# Nanobody variants against the putative aminoacrylate peracid reductase RutC

Target, RutC from Alphaproteobacteria: MENRAFYPEKMQMPLGLYAHGVEVPEDAKLTFVAGQVGMDFGGNVPDDFEGQARNAWNNCLAVLEHNRLRVSDVVHVKHFITDAANMELYNMIRAEFLGENRPTSTLLIVAGLADPHFLVEVEMIAASTRKA

Starting nanobody (both chains numbered sequentially): QVQLVESGGGLVQAGGSLRLSCAASGFTLSHFIMYWYRQAPGKEREWVAAINGYSGSTEYADSVKGRFTISRDNAKNTVYLQMNSLKPEDTAVYYCYVERANGYWGQGTQVTVSA

Structure prediction before any mutation:
Amino acid sequence: MENRAFYPEKMQMPLGLYAHGVEVPEDAKLTFVAGQVGMDFGGNVPDDFEGQARNAWNNCLAVLEHNRLRVSDVVHVKHFITDAANMELYNMIRAEFLGENRPTSTLLIVAGLADPHFLVEVEMIAASTRKA
Amino acid sequence: QVQLVESGGGLVQAGGSLRLSCAASGFTLSHFIMYWYRQAPGKEREWVAAINGYSGSTEYADSVKGRFTISRDNAKNTVYLQMNSLKPEDTAVYYCYVERANGYWGQGTQVTVSA
Repeated sequence: MENRAFYPEKMQMPLGLYAHGVEVPEDAKLTFVAGQVGMDFGGNVPDDFEGQARNAWNNCLAVLEHNRLRVSDVVHVKHFITDAANMELYNMIRAEFLGENRPTSTLLIVAGLADPHFLVEVEMIAASTRKA
Repeated sequence: QVQLVESGGGLVQAGGSLRLSCAASGFTLSHFIMYWYRQAPGKEREWVAAINGYSGSTEYADSVKGRFTISRDNAKNTVYLQMNSLKPEDTAVYYCYVERANGYWGQGTQVTVSA
């Protein structure tokens, strides 16, 4: 049994990299990936948006890999960025990491994150029936 | 399309050195974290080292810290593992790994360290 993305016919198709809904199998195990900021090894957070965004996604992937999960198991992503000027670059980065997977999605431009140095945060929910 | 090909394994005496390579294709190495893992006979696969392809920052398992160095050449889309001061305990199949849209493993390269 696999997660099922769906798109009601009476709705406009998504203009972005998401599905309108994702139905998970009744017996799926949910895994919650805490919001990841752009922290590198050793606790360094680079000044540039691209570096932070790639770190945030790679940190999410590391949490998924710990439980033998893949990006294709991700059913929901929340994306928080602090500056709309980074939207185009962010969408390019998320597309590269998502591949063909289309989770449900919320993307917000926020006034700030927990530290003013943080430019992006990414939070995920994954669902799978495969045993870890 | 994504392919990881390890090379550089072999037989070496304790105290010796080897350099492993992992040639990547089908994706841009500098956009992801690249990993080396190893699996000794009868044991589970274990993490050895990681490199952030974008920044070049590295992390190591305690058992190899100070002896192994992970590096990359983004122009060649290749990751390396320099293994110095090798011990019999380092004997394993070494695997390159990346998680992008899916997790991708190489086929592995055998490293054998004799006493």

All structures and effects on binding described here came from a predictive model, and none was measured in the laboratory.

## CDR1 and the base of CDR3

The first variant combined F32L in CDR1 with Y97F in CDR3 and came out far behind the starting nanobody in the prediction. Binder F32 had rested against target E96 and F97, and binder Y97 against target E65. The model could not place the variant with confidence, so either the loss of the ring at position 32 or that of the hydroxyl at 97 could have been responsible. The starting nanobody remained the parent sequence, the best design so far and the basis for the next variant.

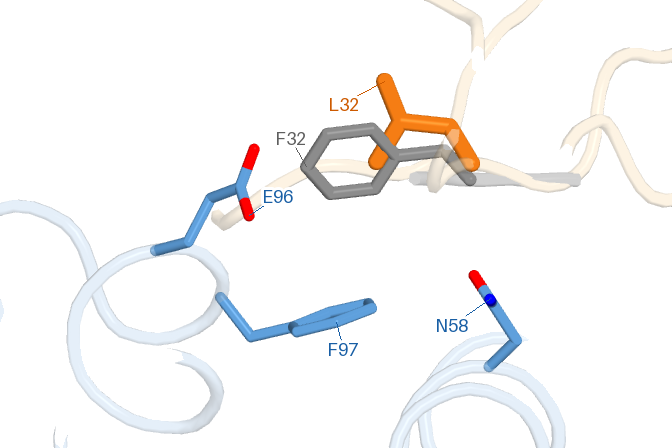
F32L near target N58, E96 and F97, with the variant laid onto the parent's pose (old side chain gray, new side chain orange, target residues blue). Dashes in these pictures mark polar contacts in a single prediction; a bond that most other predictions lack is treated as absent in the text.

Y97V alone was predicted to weaken binding greatly and was discarded. No reliable complex was obtained. Valine is short and branches close to the backbone, so it plausibly could not cover the space that tyrosine had filled beside target E65.

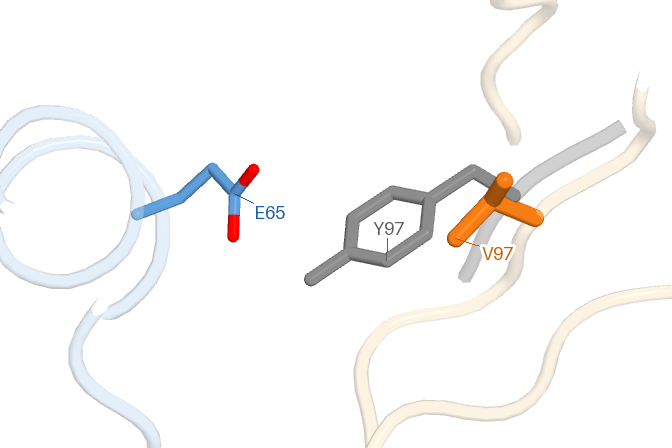
Y97V, shown with target E65.

L29V, in CDR1, left predicted binding essentially unchanged. Neither leucine nor valine made a lasting contact with the target, consistent with a position outside the interface that tolerated a smaller aliphatic residue. The parent sequence was retained.

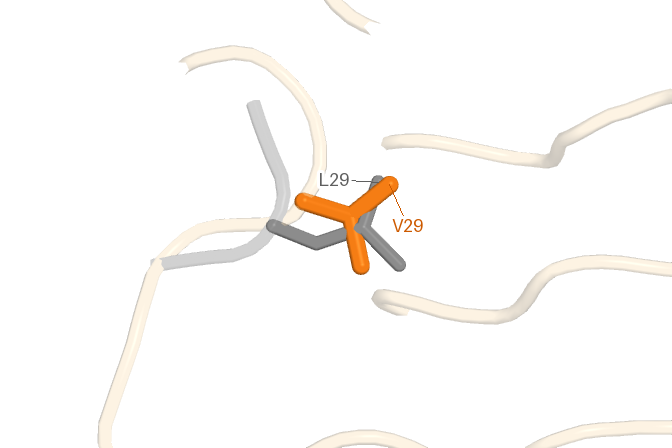
L29V, with no target residue close enough to be drawn.

With F32I, the nanobody was much less likely to bind, by the model, and the mutation was dropped. The binding pose became uncertain once the ring lying against target E96 and F97 was gone. Isoleucine is also hydrophobic, so the result suggested that the site required the size or flat face of phenylalanine. The earlier variant carrying leucine here fitted that reading.

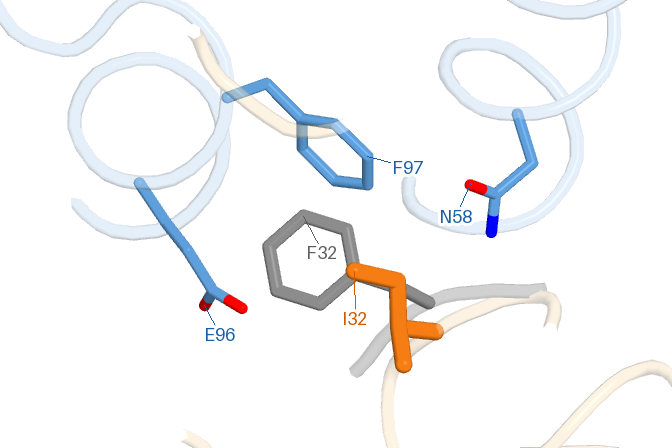
F32I, shown with target N58, E96 and F97.

## CDR2 and the target surface around F41

The CDR2 mutation N52M came out ahead in the prediction. Asparagine had hydrogen-bonded to target D40 and N55 and touched target F41. Methionine gave up those hydrogen bonds but nestled against all three residues and reached target N58 as well. Its long, flexible side chain probably filled the space between the F41 loop and the neighboring helix more completely, at little cost if water could replace the lost polar partner.

Nearby, binder S55 came into contact with target D40, and binder S57 exchanged its hydrogen bond to D40 for one to the backbone of target F41. Contact with target E65 passed from binder Y97 to binder E99. This variant became the parent sequence.

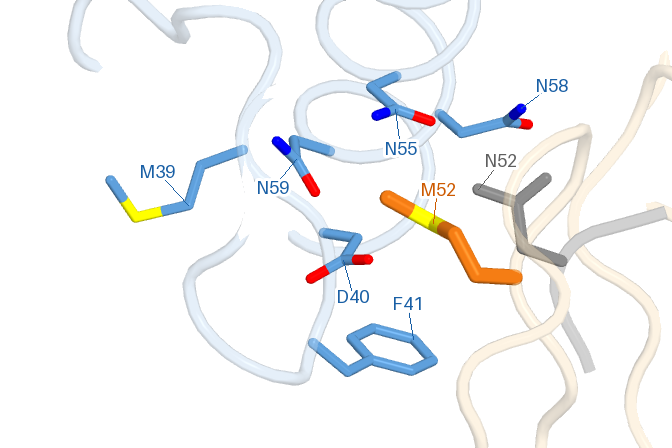
N52M, shown with target M39, D40, F41, N55, N58 and N59.

Y54D, also in CDR2, was computed to be strongly unfavorable and was not kept. Binder Y54 had formed a hydrogen bond with target D48 and lain across E50, G51 and R54 of a target helix. The aspartate variant had no dependable pose. Aspartate lacks the reach and surface of tyrosine, and its negative charge would have been brought close to the acidic D48 and E50.

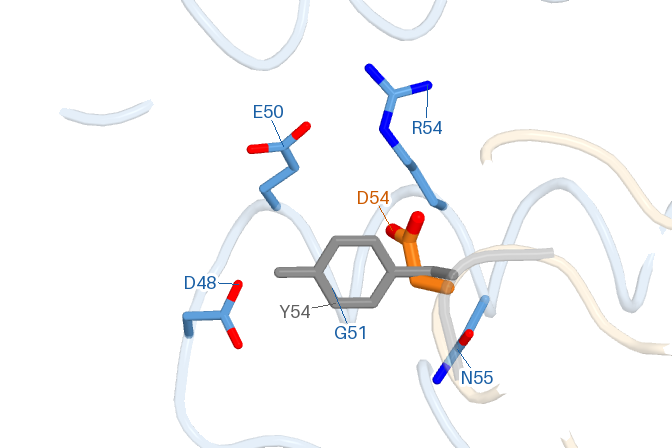
Y54D near target D48, E50, G51, R54 and N55, with the variant laid onto the parent's pose.

Pairing M52H with the CDR3 mutation A101L put the design far behind the parent sequence in the prediction, and neither was retained. The model no longer settled on a binding mode. A rigid, polar histidine may have fitted poorly where methionine lay among target D40, F41, N55 and N58. Alternatively, leucine may have crowded the close approach that let binder A101 form backbone-to-backbone hydrogen bonds with target V71 and F97.

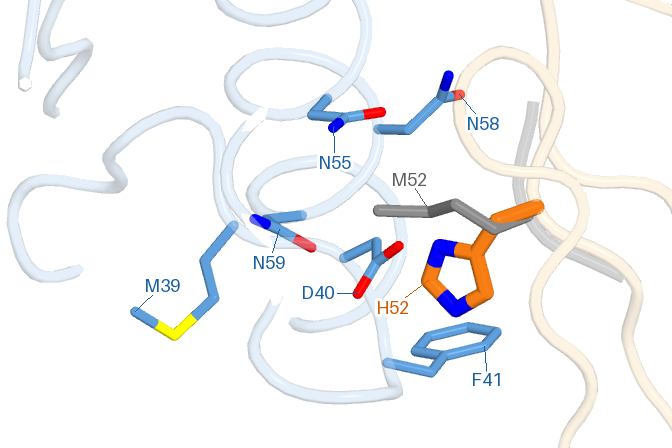
M52H near target M39, D40, F41, N55, N58 and N59, with the variant laid onto the parent's pose.

## The target helix bearing L61 and E65

H31Y in CDR1, together with E99I in CDR3, was expected to hurt binding, and the parent sequence stood. Binder H31 had contacted and hydrogen-bonded to both target R54 and E96. Tyrosine kept the contact with R54 and a backbone hydrogen bond to target N58, but lost both side-chain hydrogen bonds and its hold on E96.

At binder position 99, isoleucine stayed against target L61 and E65 but could not make glutamate's hydrogen bond to the E65 backbone. Binder Y37 and Y97 gained contact with E65. The lost polar bonds offered a likely explanation for the result, although the share of each mutation was unknown.

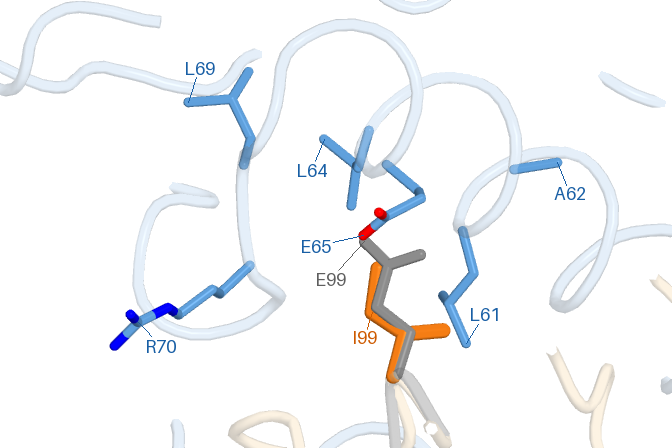
E99I, shown with target L61, A62, L64, E65, L69 and R70.

A variant carrying Y35W in CDR1 and E59M in CDR2 was predicted to bind far more weakly and was set aside. In the parent sequence, binder Y35 leaned on target E65 and binder E59 on target F41. The variant could not be positioned reliably. Tryptophan may have been too bulky beside the helix, or methionine a poor replacement for the exposed glutamate, but the two effects could not be separated.

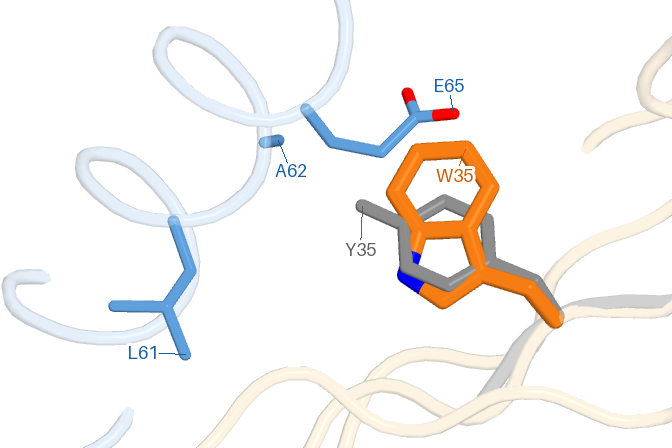
Y35W near target L61, A62 and E65, with the variant laid onto the parent's pose.

## The tip of CDR2 and its surroundings

Y54T and E59V together were computed to be highly unfavorable, so the parent sequence was unchanged. No credible pose emerged. Both mutations introduced short, branched residues: threonine was unlikely to span the distance from binder position 54 to target D48, and valine may have fallen short of target F41.

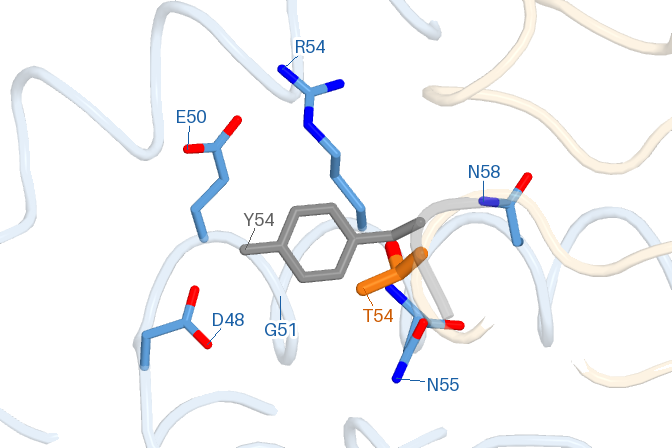
Y54T near target D48, E50, G51, R54, N55 and N58, with the variant laid onto the parent's pose.

The combination of Y54F with N102G, in CDR3, came out behind in the prediction and was not carried forward. Phenylalanine still covered target E50 and G51, but the hydrogen bond to target D48 and the contact with target R54 disappeared. Binder position 102 only grazed the target, whether as asparagine or glycine.

Elsewhere, binder M52 lost contact with target N58, binder Y37 gained contact with target E65, and binder E99 shifted from E65 toward target V71, hydrogen-bonding to its backbone. The pattern suggested that the tyrosine hydroxyl helped to seat CDR2, although added flexibility from the glycine could also have contributed.

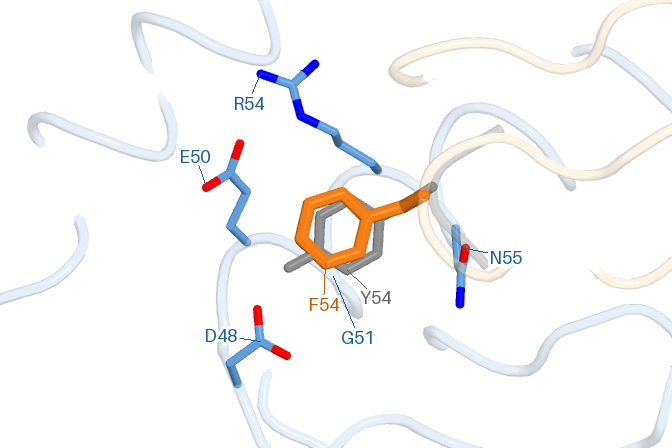
Y54F, shown with target D48, E50, G51, R54 and N55.

I33R in CDR1, made alongside Y54I, left the nanobody less likely to bind, by the model, and both were dropped. Arginine preserved the contacts of binder I33 with target F41 and N58, including the backbone hydrogen bond to N58, and added a hydrogen bond to target N59. Isoleucine at binder position 54, however, made no consistent contact at all. Binder Y35, M52 and S55 also lost their contacts with target E65, N58 and D40, respectively. The new hydrogen bond apparently did not offset these losses, and the effect of I33R by itself remained unknown.

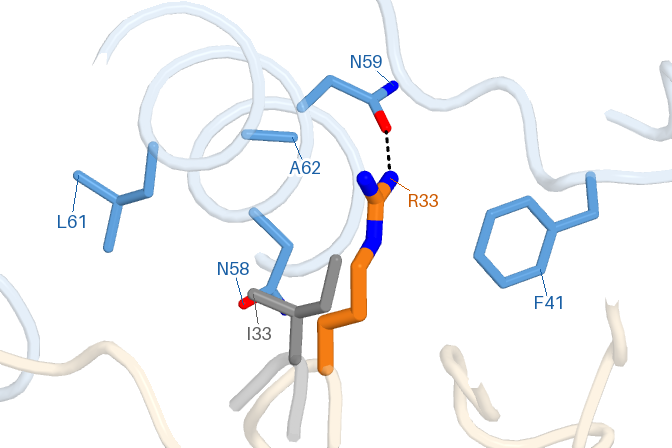
I33R, shown with target F41, N58, N59, L61 and A62.

Introducing M52Y and S55Y into CDR2 was expected to hurt binding severely, and the parent sequence was kept. The model gave no trustworthy arrangement of the two proteins. Binder M52 and S55 had both sat directly against target D40, so two large rings in their place may have overfilled that part of the interface.

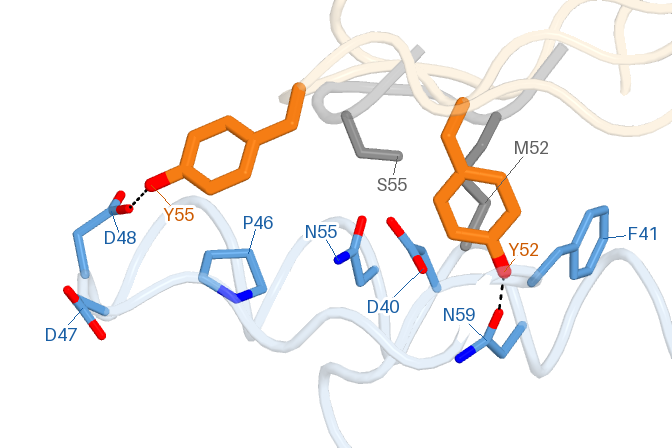
M52Y and S55Y, shown with target D40, F41, P46, D47, D48, N55 and N59.

## CDR3 and the target loops around R70 and N101

L29V, this time combined with R100F in CDR3, was predicted to strengthen binding. Binder position 29 again stayed clear of the target. Binder R100 had only brushed target E96, whereas phenylalanine settled against target F97, and the backbone of binder A101 gained a hydrogen bond to target N101.

Because L29V alone had been neutral in the starting nanobody, R100F was the more probable source of the gain. An aromatic ring would be expected to suit the nonpolar F97 better than a mobile, charged arginine. Both mutations entered the parent sequence.

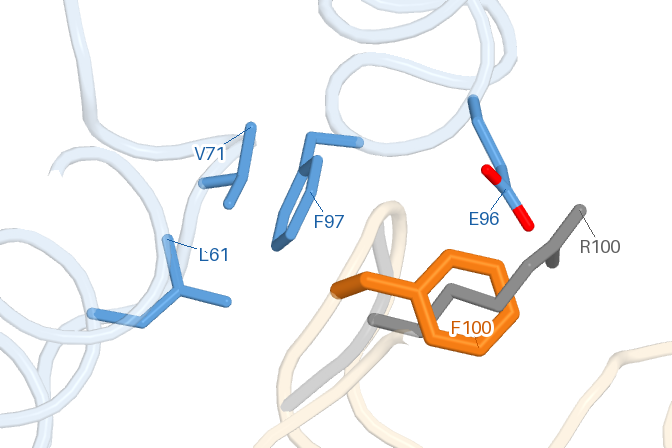
R100F, shown with target L61, V71, E96 and F97.

The CDR3 pair E99L and G103D came out far ahead in the prediction and was carried forward. Leucine retained the contacts of binder E99 with target L61 and E65, though not the hydrogen bond to the E65 backbone. Binder G103 had made no lasting contact, while aspartate lay against target R70 and formed a salt bridge with it. Binder Y54 also gained contact with target E50.

The two mutations plausibly worked together, one removing a negative charge from beside L61 and the acidic E65, and the other placing one beside the basic R70. Neither was tested alone. The earlier variant containing E99I and H31Y showed that a nonpolar residue at position 99 did not guarantee a predicted gain.

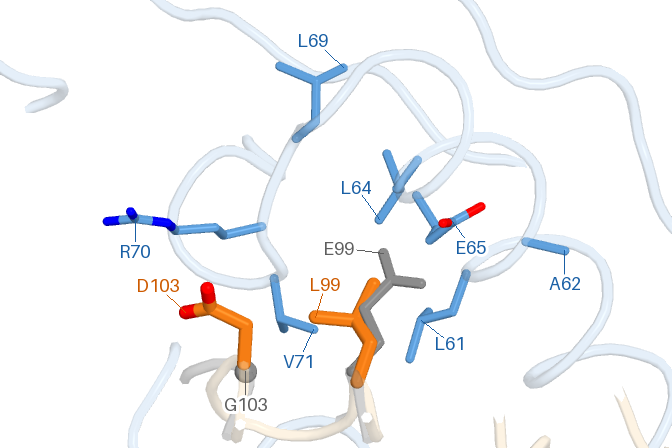
E99L and G103D, shown with target L61, A62, L64, E65, L69, R70 and V71.

For Y54N with L99Y, the model predicted a large loss of binding, and neither mutation was adopted. The position of the nanobody became uncertain. Asparagine can donate a hydrogen bond but was probably too short to reproduce the interactions of binder Y54 with target D48, E50 and G51. Tyrosine may also have been too large for the space that binder L99 occupied beside target L61 and E65.

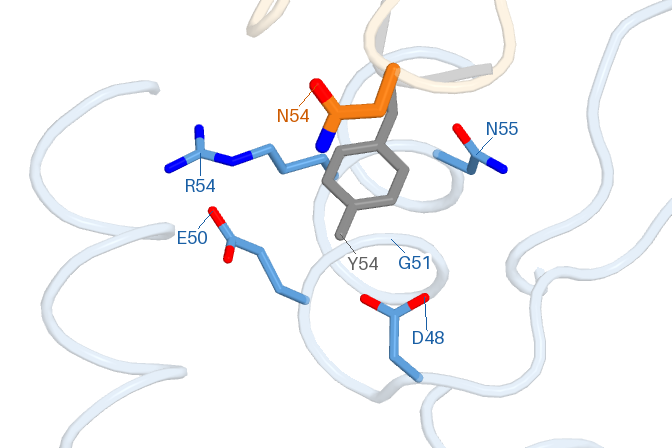
Y54N near target D48, E50, G51, R54 and N55, with the variant laid onto the parent's pose.

Y97Q and A101M, both in CDR3, were together computed to be unfavorable, leaving the parent sequence in place. Binder position 97 made only marginal contact with target E65 before and after. The backbone of binder A101 had hydrogen-bonded to target F97 and N101. With methionine, it bonded to target S72 instead, and the side chain lay against target S72, E100 and N101.

Binder L99 reached target R70, binder F100 formed a backbone-to-backbone hydrogen bond with target V71, and binder Y54 touched target R54. In CDR2, however, M52 lost contact with target N55, and S55 lost both its contact and its hydrogen bond with target D40. The larger residue at position 101 may have displaced CDR3 at the expense of CDR2, although Y97Q could not be excluded as a cause.

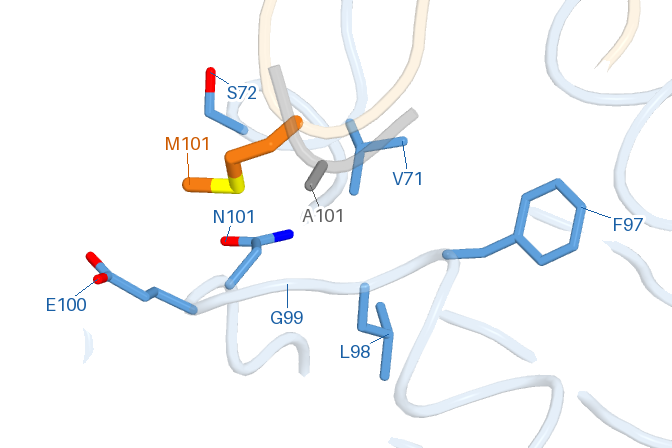
A101M, shown with target V71, S72, F97, L98, G99, E100 and N101.

## The interface as a whole

The best design overall carried L29V, N52M, E99L, R100F and G103D. It came out far ahead of the starting nanobody in the prediction, and its interface was modelled with confidence.

Final nanobody: QVQLVESGGGLVQAGGSLRLSCAASGFTVSHFIMYWYRQAPGKEREWVAAIMGYSGSTEYADSVKGRFTISRDNAKNTVYLQMNSLKPEDTAVYYCYVLFANDYWGQGTQVTVSA

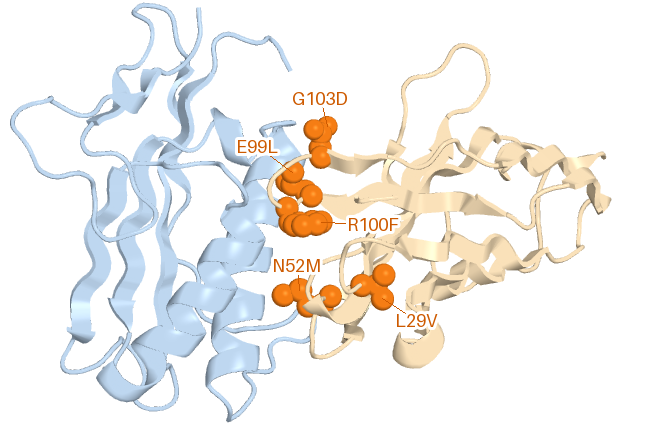
The whole final complex, with the target in pale blue, the binder in pale orange and the side chains that differ from the start as orange spheres.

The predictions favored a nanobody that covered the target's F41 loop and nearby helices with closely fitted side chains. Around target F41, this meant a flexible, nonpolar methionine at binder position 52, supported by binder I33, A50 and E59, with small serines at 55 and 57 hydrogen-bonding to target D40 and the F41 backbone. Binder position 54 appeared to need both the ring and the hydroxyl of tyrosine, which lay over target E50 and G51 and bonded to D48. Every variant that replaced it fell behind, although only Y54D was tested alone. In CDR1, the model favored phenylalanine at 32 against target E96 and F97, and H31 as a hydrogen-bonding partner for target R54 and E96.

In CDR3, the preferred combination was leucine at 99 against target L61 and E65, a small alanine at 101 whose backbone could bond to the target, and aspartate at 103 opposite target R70. Phenylalanine at 100 accompanied a predicted gain, although its contact with target F97 was not prominent in the final complex. Binder Y35 and Y37 met target E65, and framework E44 formed a salt bridge with target R68.

The changes most clearly disfavored by the model were an aliphatic residue at binder position 32, a short acidic residue at 54 and valine at 97. Rings at 52 and larger side chains at 35, 55 or 101 also appeared only in variants that fell behind, but always with a second mutation, so the case for avoiding them was less certain.